Editing a nanobody against a Vibrio tetratricopeptide repeat protein

The surface this nanobody covers lies at the N-terminus of a tetratricopeptide repeat protein from Vibrio. It takes in the first residues of the chain, one side of the helix that follows, and the loop just beyond. All structures and outcomes here are computed rather than measured, so read every effect on binding as a prediction.

The target sequence, which may be one domain of the protein: MDNVEFHLAKAVIHYLSEEYADAESIFEKLSSDGNLEGRYHLASMHILSLTSKSSVRKGIELYQSAAESGHVNSQVELGNIYYEDIYRRPNLKKAKHWFARSPHIMINI

The starting nanobody: QVQLQESGGGLVQAGGSLRLSCAASGSISGYILMTWYRQAPGKQREWVATMSYSGIKEYASSVEGRFTLSRDNAKNTVYLQMNSLKPEDTAVYYCNLLKDNKLYWGQGTQVTVSS

This is the structural model for those sequences.
């Protein structure tokens, strides 16, 4: 286990313990250092409004940054957001774009 | 099916020492982290220290230099050596174990540091 994996797991403990500010702080550090898994988790916390710093717009920006760098789960989450109209009108073109870029998700929609 | 049992708590004077133990049993193969938390009356639970299965250790700044993690792999036990204890270290100390994205908690052990 390397240092990045250790801190990801520690943030997960905080998250599962509902200590969201502590989890957010760790994920922010990881995201700022370029870790895509940390950025994905930070984006998810923004979308779920788990802290006072949460913002749907920032969550989408973080997902998009990670997805553009090839992070598969971020690509899936962006596709879901644009398909389901969770926070805005459906955008099927953007949803199809991100689903199509995930090699592990969906061939037939 | 993971069971954790803490022990080693008690009453000690300020400046004293205690060693806490967290013994893990059951389906613990593949665990990621074992962690100590503490909770004082009327306060939020506070992270204290974490040890990975690979031996990486990290401590809260409030205890660094005073508390030391160690383990005995034959006994599946993690130890928290607490030195230079202060009244603000008074709390129930909990151990947990992270496996398969689940946390397993012990029942806690009381540590009381008197002035």
């Amino acid at each position: 286990m390397d240092n990045v994996e250790f801190h990801l797991a520690k943030a997960v403990i905080h998250y599962l313990s509902e200590e969201y500010a502590d989890a957010e702080s760790i994920f922010e550090k990881l995201s700022s250092d370029g870790n895509l898994e940390g950025r994905y988790h930070l984006a998810s916390m923004h979308i779920l409004s788990l802290t006072s710093k949460s913002s749907v717009r920032k969550g989408i920006e973080l997902y998009q940054s990670a997805a553009e760098s090839g992070h598969v789960n971020s690509q899936v989450e962006l596709g879901n957001i644009y398909y389901e109209d969770i926070y805005r009108r459906p955008n099927l073109k953007k949803a199809k774009h991100w689903f199509a870029r995930s090699p592990h998700i969906m061939i037939n929609i | 099916q993971v069971q954790l049992q803490e022990s080693g708590g008690g009453l000690v004077q300020a400046g004293g020492s205690l060693r806490l133990s967290c013994a893990a049993s059951g389906s613990i193969s593949g665990y990621i982290l074992m962690t100590w938390y503490r909770q004082a009356p009327g306060k939020q639970r506070e992270w204290v220290a974490t040890m990975s299965y690979s031996g990486i250790k990290e401590y809260a700044s409030s205890v660094e230099g005073r508390f030391t993690l160690s383990r005995d792999n034959a006994k599946n036990t993690v130890y928290l050596q607490m030195n230079s204890l202060k009244p603000e270290d008074t709390a129930v100390y909990y151990c947990n174990l992270l496996k398969d994205n689940k946390l397993y908690w012990g029942q806690g052990t009381q540590v009381t540091v008197s002035s």

Numbering runs sequentially along each chain and follows no antibody scheme. At the start, the binder's CDR2 loop lies over target Met1, Phe6, His7 and Lys10. CDR1 and CDR3 meet the helix around target Ile13, while framework residues reach target His14 and Glu19. Each variant is made from the best design so far, called the baseline, and every edit is to the binder.

Glu58→Thr in CDR2 is worth a look, because it is predicted to impair binding severely. Glu58 rests against target Phe6, hydrogen-bonds to His7 and forms a salt bridge with Lys10. Threonine is short and uncharged, and with it the binder has no reliable placement, plausibly because the charge pair is gone.

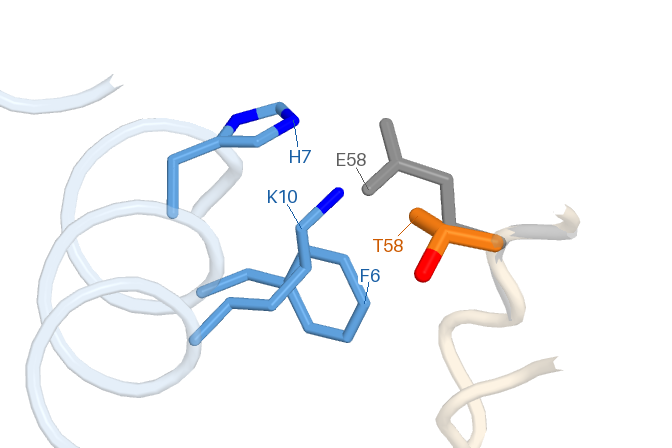
Glu58→Thr is overlaid on the earlier pose near target Phe6, His7 and Lys10, with the old side chain gray, the new one orange and target residues blue. The close-ups each come from a single predicted structure, whose polar contacts are dashed; the discussion ignores those that don't recur across predictions.

When Thr50→Val and Ile56→Lys are modeled together in CDR2, the complex is stabilized. Valine keeps threonine's contact with target Phe6 and offers the ring a wholly nonpolar neighbor. Lys56 also stays against Phe6, but trades isoleucine's contact with target Met1 for packing and a hydrogen bond with Asn3. Either edit could be responsible, and both enter the baseline.

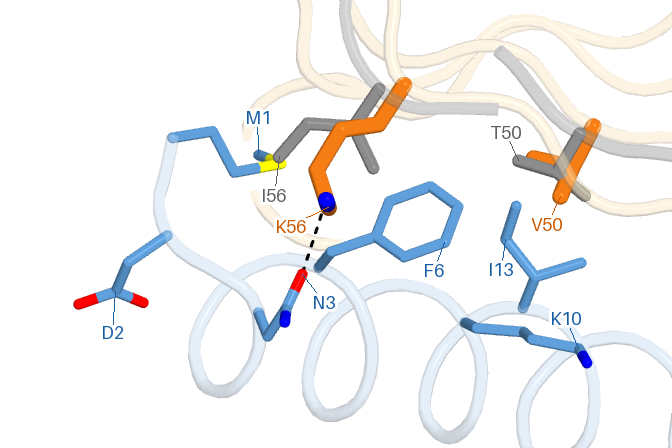
Thr50→Val and Ile56→Lys are shown with target residues including Met1, Asn3 and Phe6.

I'd call Leu103→Phe in CDR3 a heavy loser for predicted binding. Leucine sits against target Leu16, whereas the phenylalanine variant finds no convincing arrangement on the target. Both side chains are hydrophobic, so the trouble may be the shape of the broad, rigid ring.

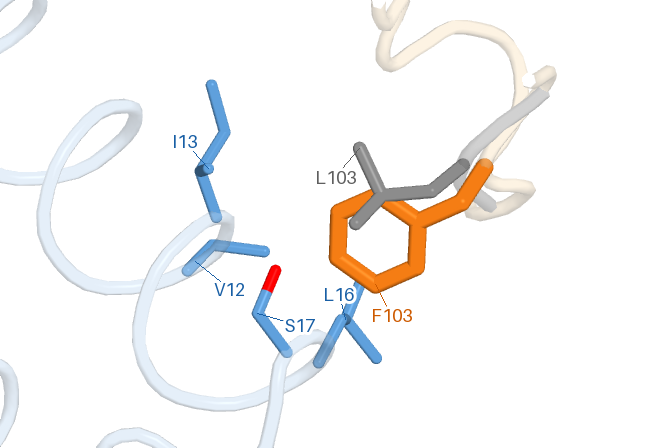
Leu103→Phe is overlaid on the earlier pose beside target Val12, Ile13, Leu16 and Ser17.

Glu58→Thr, now alongside Val50 and Lys56, deserves a second look, because it again sharply impairs predicted binding. Glutamate's contacts with target Phe6, His7 and Lys10 give way to an uncertain placement. The neighboring edits evidently do not compensate.

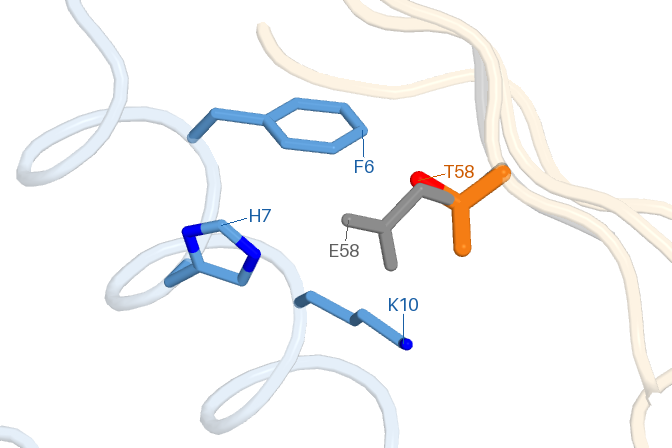
Glu58→Thr is overlaid on the earlier pose beside target Phe6, His7 and Lys10.

When Glu58→Asp is modeled, the complex is stabilized. Aspartate gives up the hydrogen bond to target His7 but keeps the Phe6 contact and the Lys10 salt bridge. Both it and binder Val50 now pack against Lys10. The shorter acid may let that lysine settle more snugly, and the His7 bond appears dispensable. Asp58 joins the baseline.

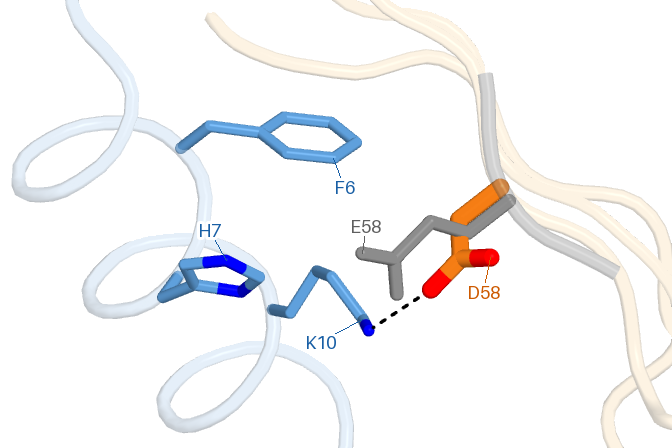
Glu58→Asp is shown with target Phe6, His7 and Lys10.

I'd call Asn96→Ile in CDR3 a loser for predicted binding. Asparagine only grazes target Ile13, and isoleucine makes no consistent target contact. The added hydrophobic surface finds no partner, though so small a change in contacts does not explain the decline.

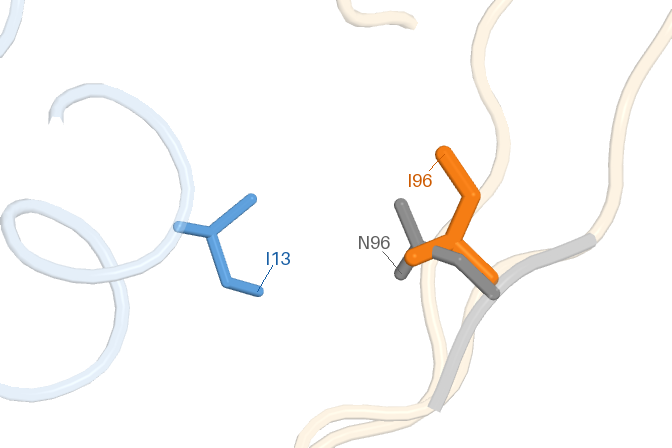
Asn96→Ile is shown with target Ile13.

Thr35→Val in CDR1, paired with Asp58→Ser, merits attention because it greatly weakens predicted binding. In the baseline, Thr35 brushes target Ile13 and Asp58 engages Phe6 and Lys10. The variant cannot be placed with confidence. Serine cannot form the salt bridge, but the effects of the two edits are not separable here.

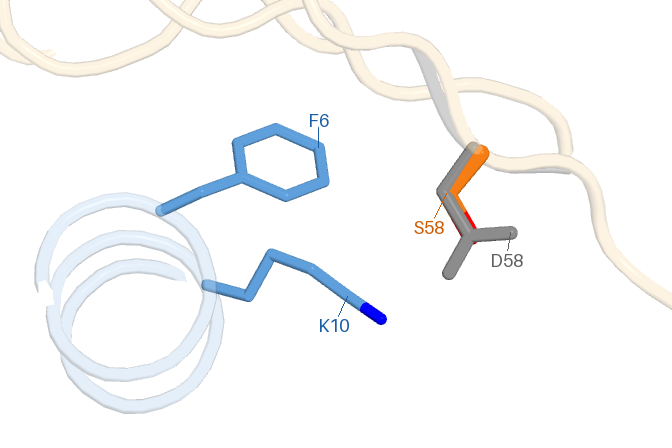
Asp58→Ser is overlaid on the earlier pose beside target Phe6 and Lys10.

When Asp58→Asn and Asn96→Pro are modeled together, the complex is strongly destabilized, and no dependable arrangement emerges. Asparagine has roughly aspartate's shape without the charge that pairs with target Lys10. Proline replaces a residue that hardly reaches target Ile13, but it also constrains the backbone and removes an amide hydrogen. Either change could do harm.

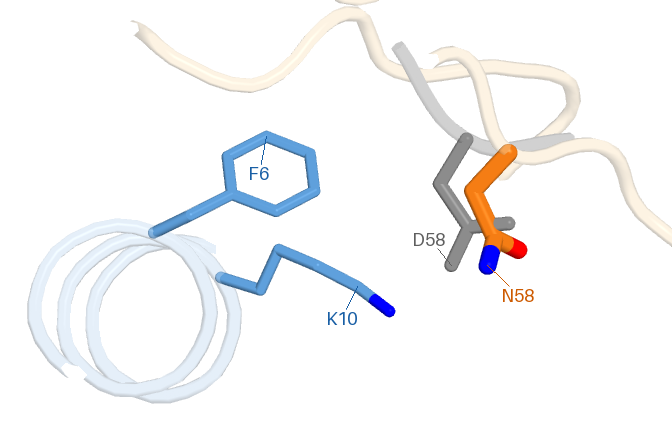
Asp58→Asn is overlaid on the earlier pose beside target Phe6 and Lys10.

I'd call Thr35→Val on its own a heavy loser for predicted binding. Threonine's faint contact with target Ile13 does not explain why the binder's placement becomes unreliable. Valine is nearly the same size, so the hydroxyl may matter, perhaps within the nanobody itself. This also means that the earlier pairing with Asp58→Ser says little about serine.

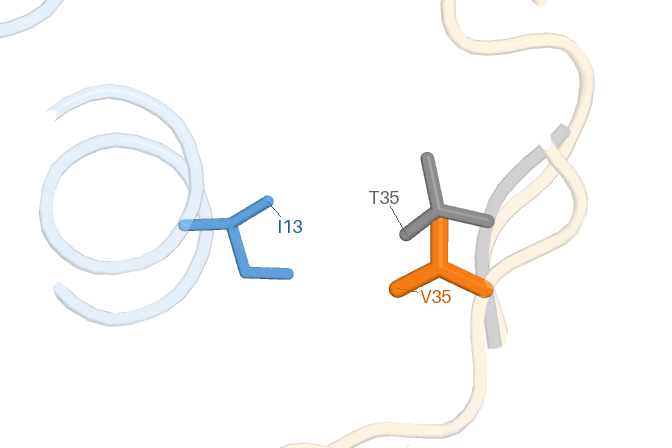
Thr35→Val is shown with target Ile13.

Asp58→Leu with Leu98→Gly in CDR3 is worth examining, because the pair is predicted to impair binding severely. The first edit removes the charge facing target Lys10, and the second removes the side chain lying against target Val12 and Ile13. No trustworthy binding geometry remains, and both losses may contribute.

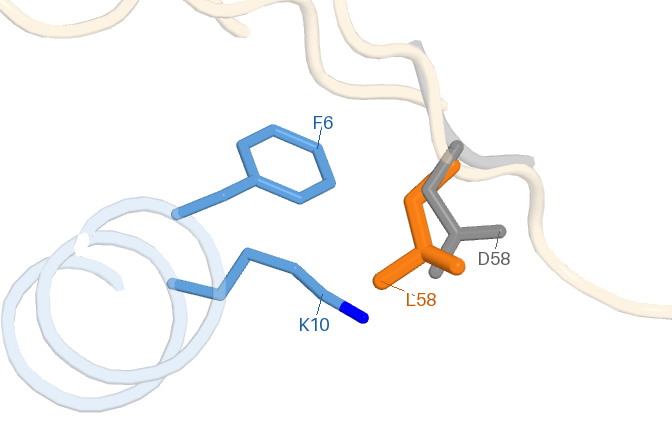
Asp58→Leu is overlaid on the earlier pose beside target Phe6 and Lys10.

When Leu33→Phe is modeled in CDR1, the complex is strongly destabilized. Leucine faces the helix, touching target Phe6, Ala9 and Ile13, while the variant has no clear seat there. The likely reading is that the space is too tight for an aromatic ring.

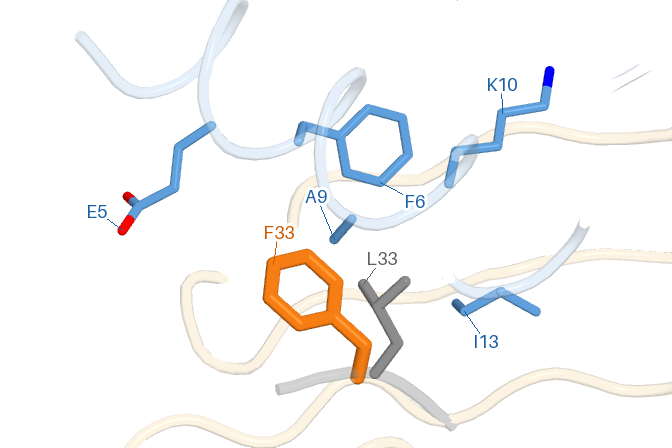
Leu33→Phe is shown with target Glu5, Phe6, Ala9, Lys10 and Ile13.

I'd call Thr35→Trp with Ser52→Ile a heavy loser for predicted binding. Thr35 lightly touches target Ile13, and Ser52 in CDR2 lies against target Met1 and Phe6. With both replaced, the binder's position is uncertain. Each edit removes a hydroxyl and adds bulk, so crowding or lost polar interactions could be at work at either site.

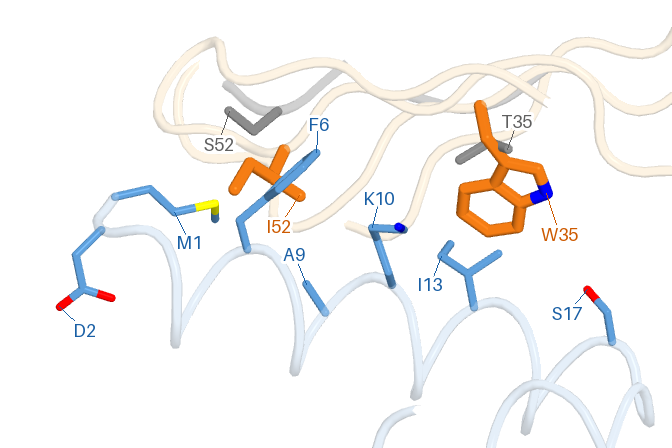
Thr35→Trp and Ser52→Ile are overlaid on the earlier pose near target residues including Met1, Phe6 and Ile13.

Leu103→Glu is worth a look, because it sharply reduces predicted binding. Leucine's contact with target Leu16 is a nonpolar one, and the glutamate variant yields no credible complex. A carboxylate is costly to strip of water, which probably makes it a poor partner for that patch.

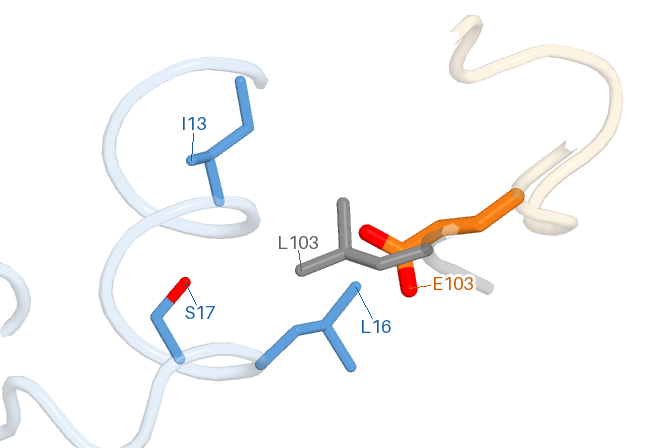
Leu103→Glu is shown with target Ile13, Leu16 and Ser17.

When Leu98→Ile and Leu103→Val are modeled together, the complex is strongly destabilized. The two leucines cover target Val12, Ile13 and Leu16, and their replacements leave the binder without a reliable fit. The edits look conservative, but both move the branch point next to the backbone, and valine also shortens the reach. Shape seems to matter at one or both positions.

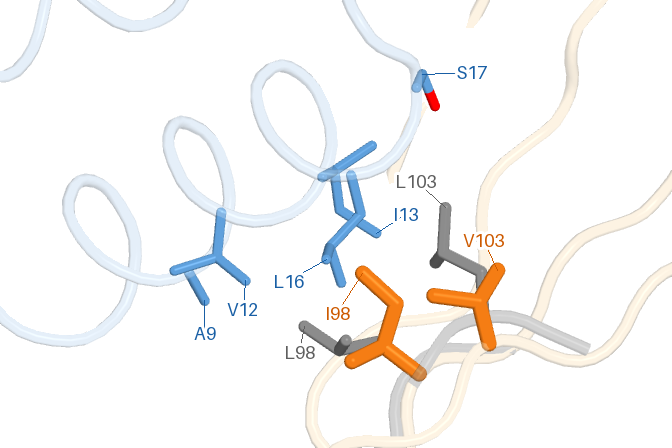
Leu98→Ile and Leu103→Val are overlaid on the earlier pose near target residues including Val12, Ile13 and Leu16.

I'd call Leu103→Phe, this time on the baseline carrying Asp58, once more a heavy loser for predicted binding. Packing against target Leu16 again gives way to a doubtful placement. The repeat suggests a local mismatch that the change in CDR2 does not relieve.

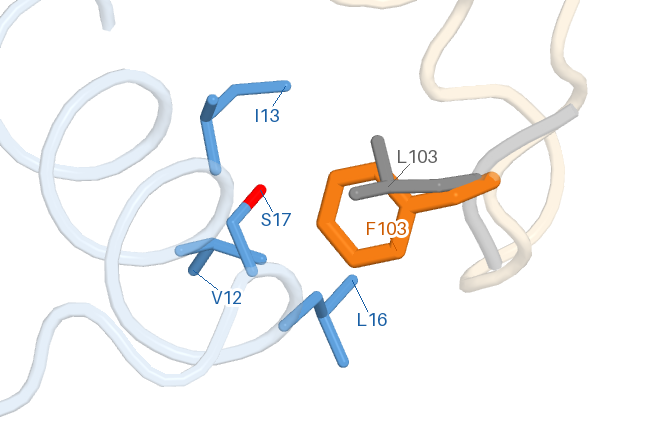
Leu103→Phe is overlaid on the earlier pose beside target Val12, Ile13, Leu16 and Ser17.

Ser54→Asp in CDR2 merits attention, because it improves predicted binding. Serine simply rests against target Met1, whereas aspartate hydrogen-bonds to that residue's backbone. Binder Lys56 also gains contact with Met1. A carboxylate is a good hydrogen-bond acceptor and may help hold the end of the target chain against the loop. Asp54 is carried forward.

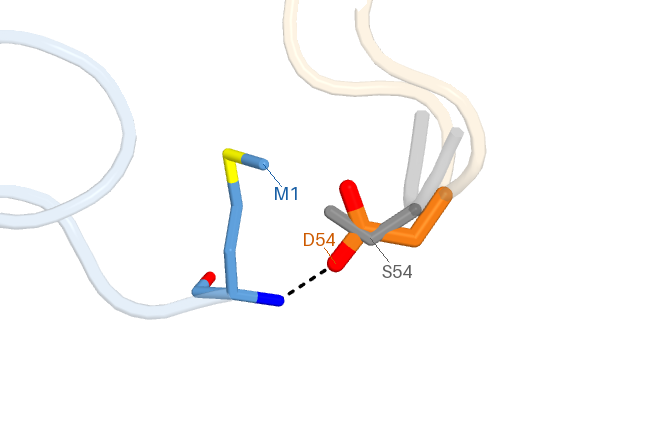
Ser54→Asp is shown with target Met1.

When Leu98→Ala is modeled, the complex is destabilized. Leucine touches both target Val12 and Ile13, but alanine reaches only Ile13. Reduced coverage of this hydrophobic patch is the probable cost.

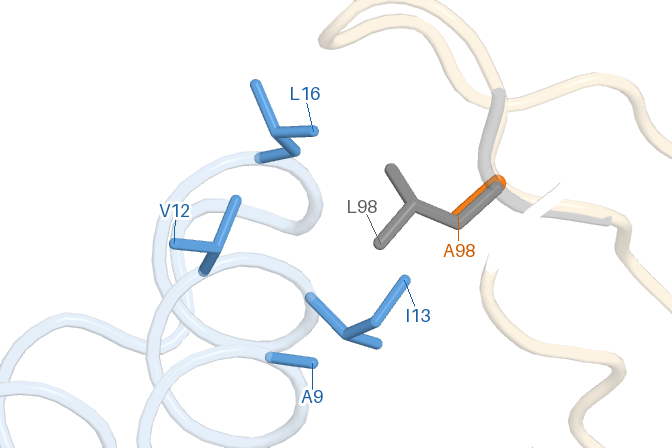
Leu98→Ala is shown with target Ala9, Val12, Ile13 and Leu16.

I'd call Leu33→Ala a winner for predicted binding. Leucine's packing against target Phe6, Ala9 and Ile13 shrinks to a glancing touch on Ile13. Elsewhere, binder Leu103 gains contact with target Ser17, and binder Asp58 stops packing against Lys10 while keeping the salt bridge. These contacts alone do not explain the gain. Since phenylalanine fares so poorly here, a small residue may relieve crowding and let the surrounding interface settle. Ala33 enters the baseline.

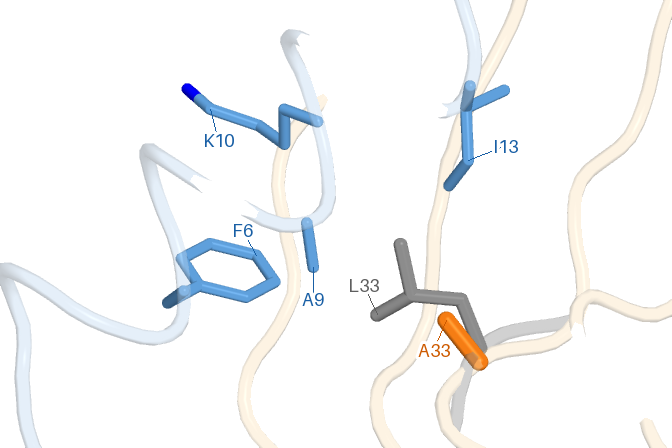
Leu33→Ala is shown with target Phe6, Ala9, Lys10 and Ile13.

Asp54→Tyr is worth a look, because it impairs predicted binding. Tyrosine lies against target Met1 but loses the hydrogen bond to its backbone. Binder Tyr53 also loses Met1, and binder Lys56 loses both Met1 and Asp2. The large ring seems to disturb how its neighbors meet the start of the target chain, and Asp54 stays.

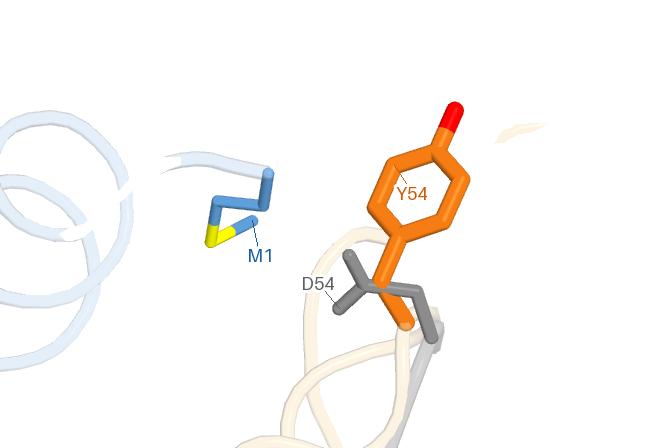
Asp54→Tyr is shown with target Met1.

The best design overall carries Leu33→Ala, Thr50→Val, Ser54→Asp, Ile56→Lys and Glu58→Asp. It is predicted to bind far better than the starting nanobody, and its interface is modeled with confidence.

Its sequence: QVQLQESGGGLVQAGGSLRLSCAASGSISGYIAMTWYRQAPGKQREWVAVMSYDGKKDYASSVEGRFTLSRDNAKNTVYLQMNSLKPEDTAVYYCNLLKDNKLYWGQGTQVTVSS

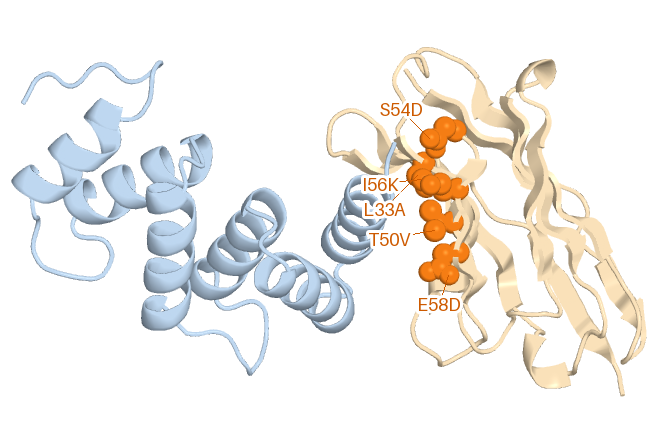
The whole final complex is shown with the target pale blue, the binder pale orange and the side chains that differ from the start as orange spheres.

At the start of the target chain, the predictions favor a CDR2 that combines specific polar contacts with compact packing. Binder position 58 wants an acid to pair with target Lys10, with aspartate preferred over glutamate and threonine strongly disfavored. At position 54, an aspartate that bonds to the backbone of target Met1 does better than serine or tyrosine. Binder Val50 and Lys56 are favored as a pair, with valine against target Phe6 and Lys10 and lysine bonded to Asn3. Binder Ser52 and Tyr53 complete the cover over Met1.

Further along the helix, the predictions favor leucines at binder positions 98 and 103, against target Val12, Ile13, Leu16 and Ser17. They also favor a small alanine at 33, threonine at 35 and asparagine at 96. The binder's framework Tyr37, Arg45 and Trp47 contact the stretch from target Ile13 to Glu19, though no variant tests them. The changes to avoid are removing the charge at 58, placing phenylalanine at 33 or 103, putting an acid at 103, trimming 98 to alanine, and making 35 or 96 hydrophobic. In these models, even the nonpolar part of the target rewards a side chain that fits more than one that is simply larger or greasier.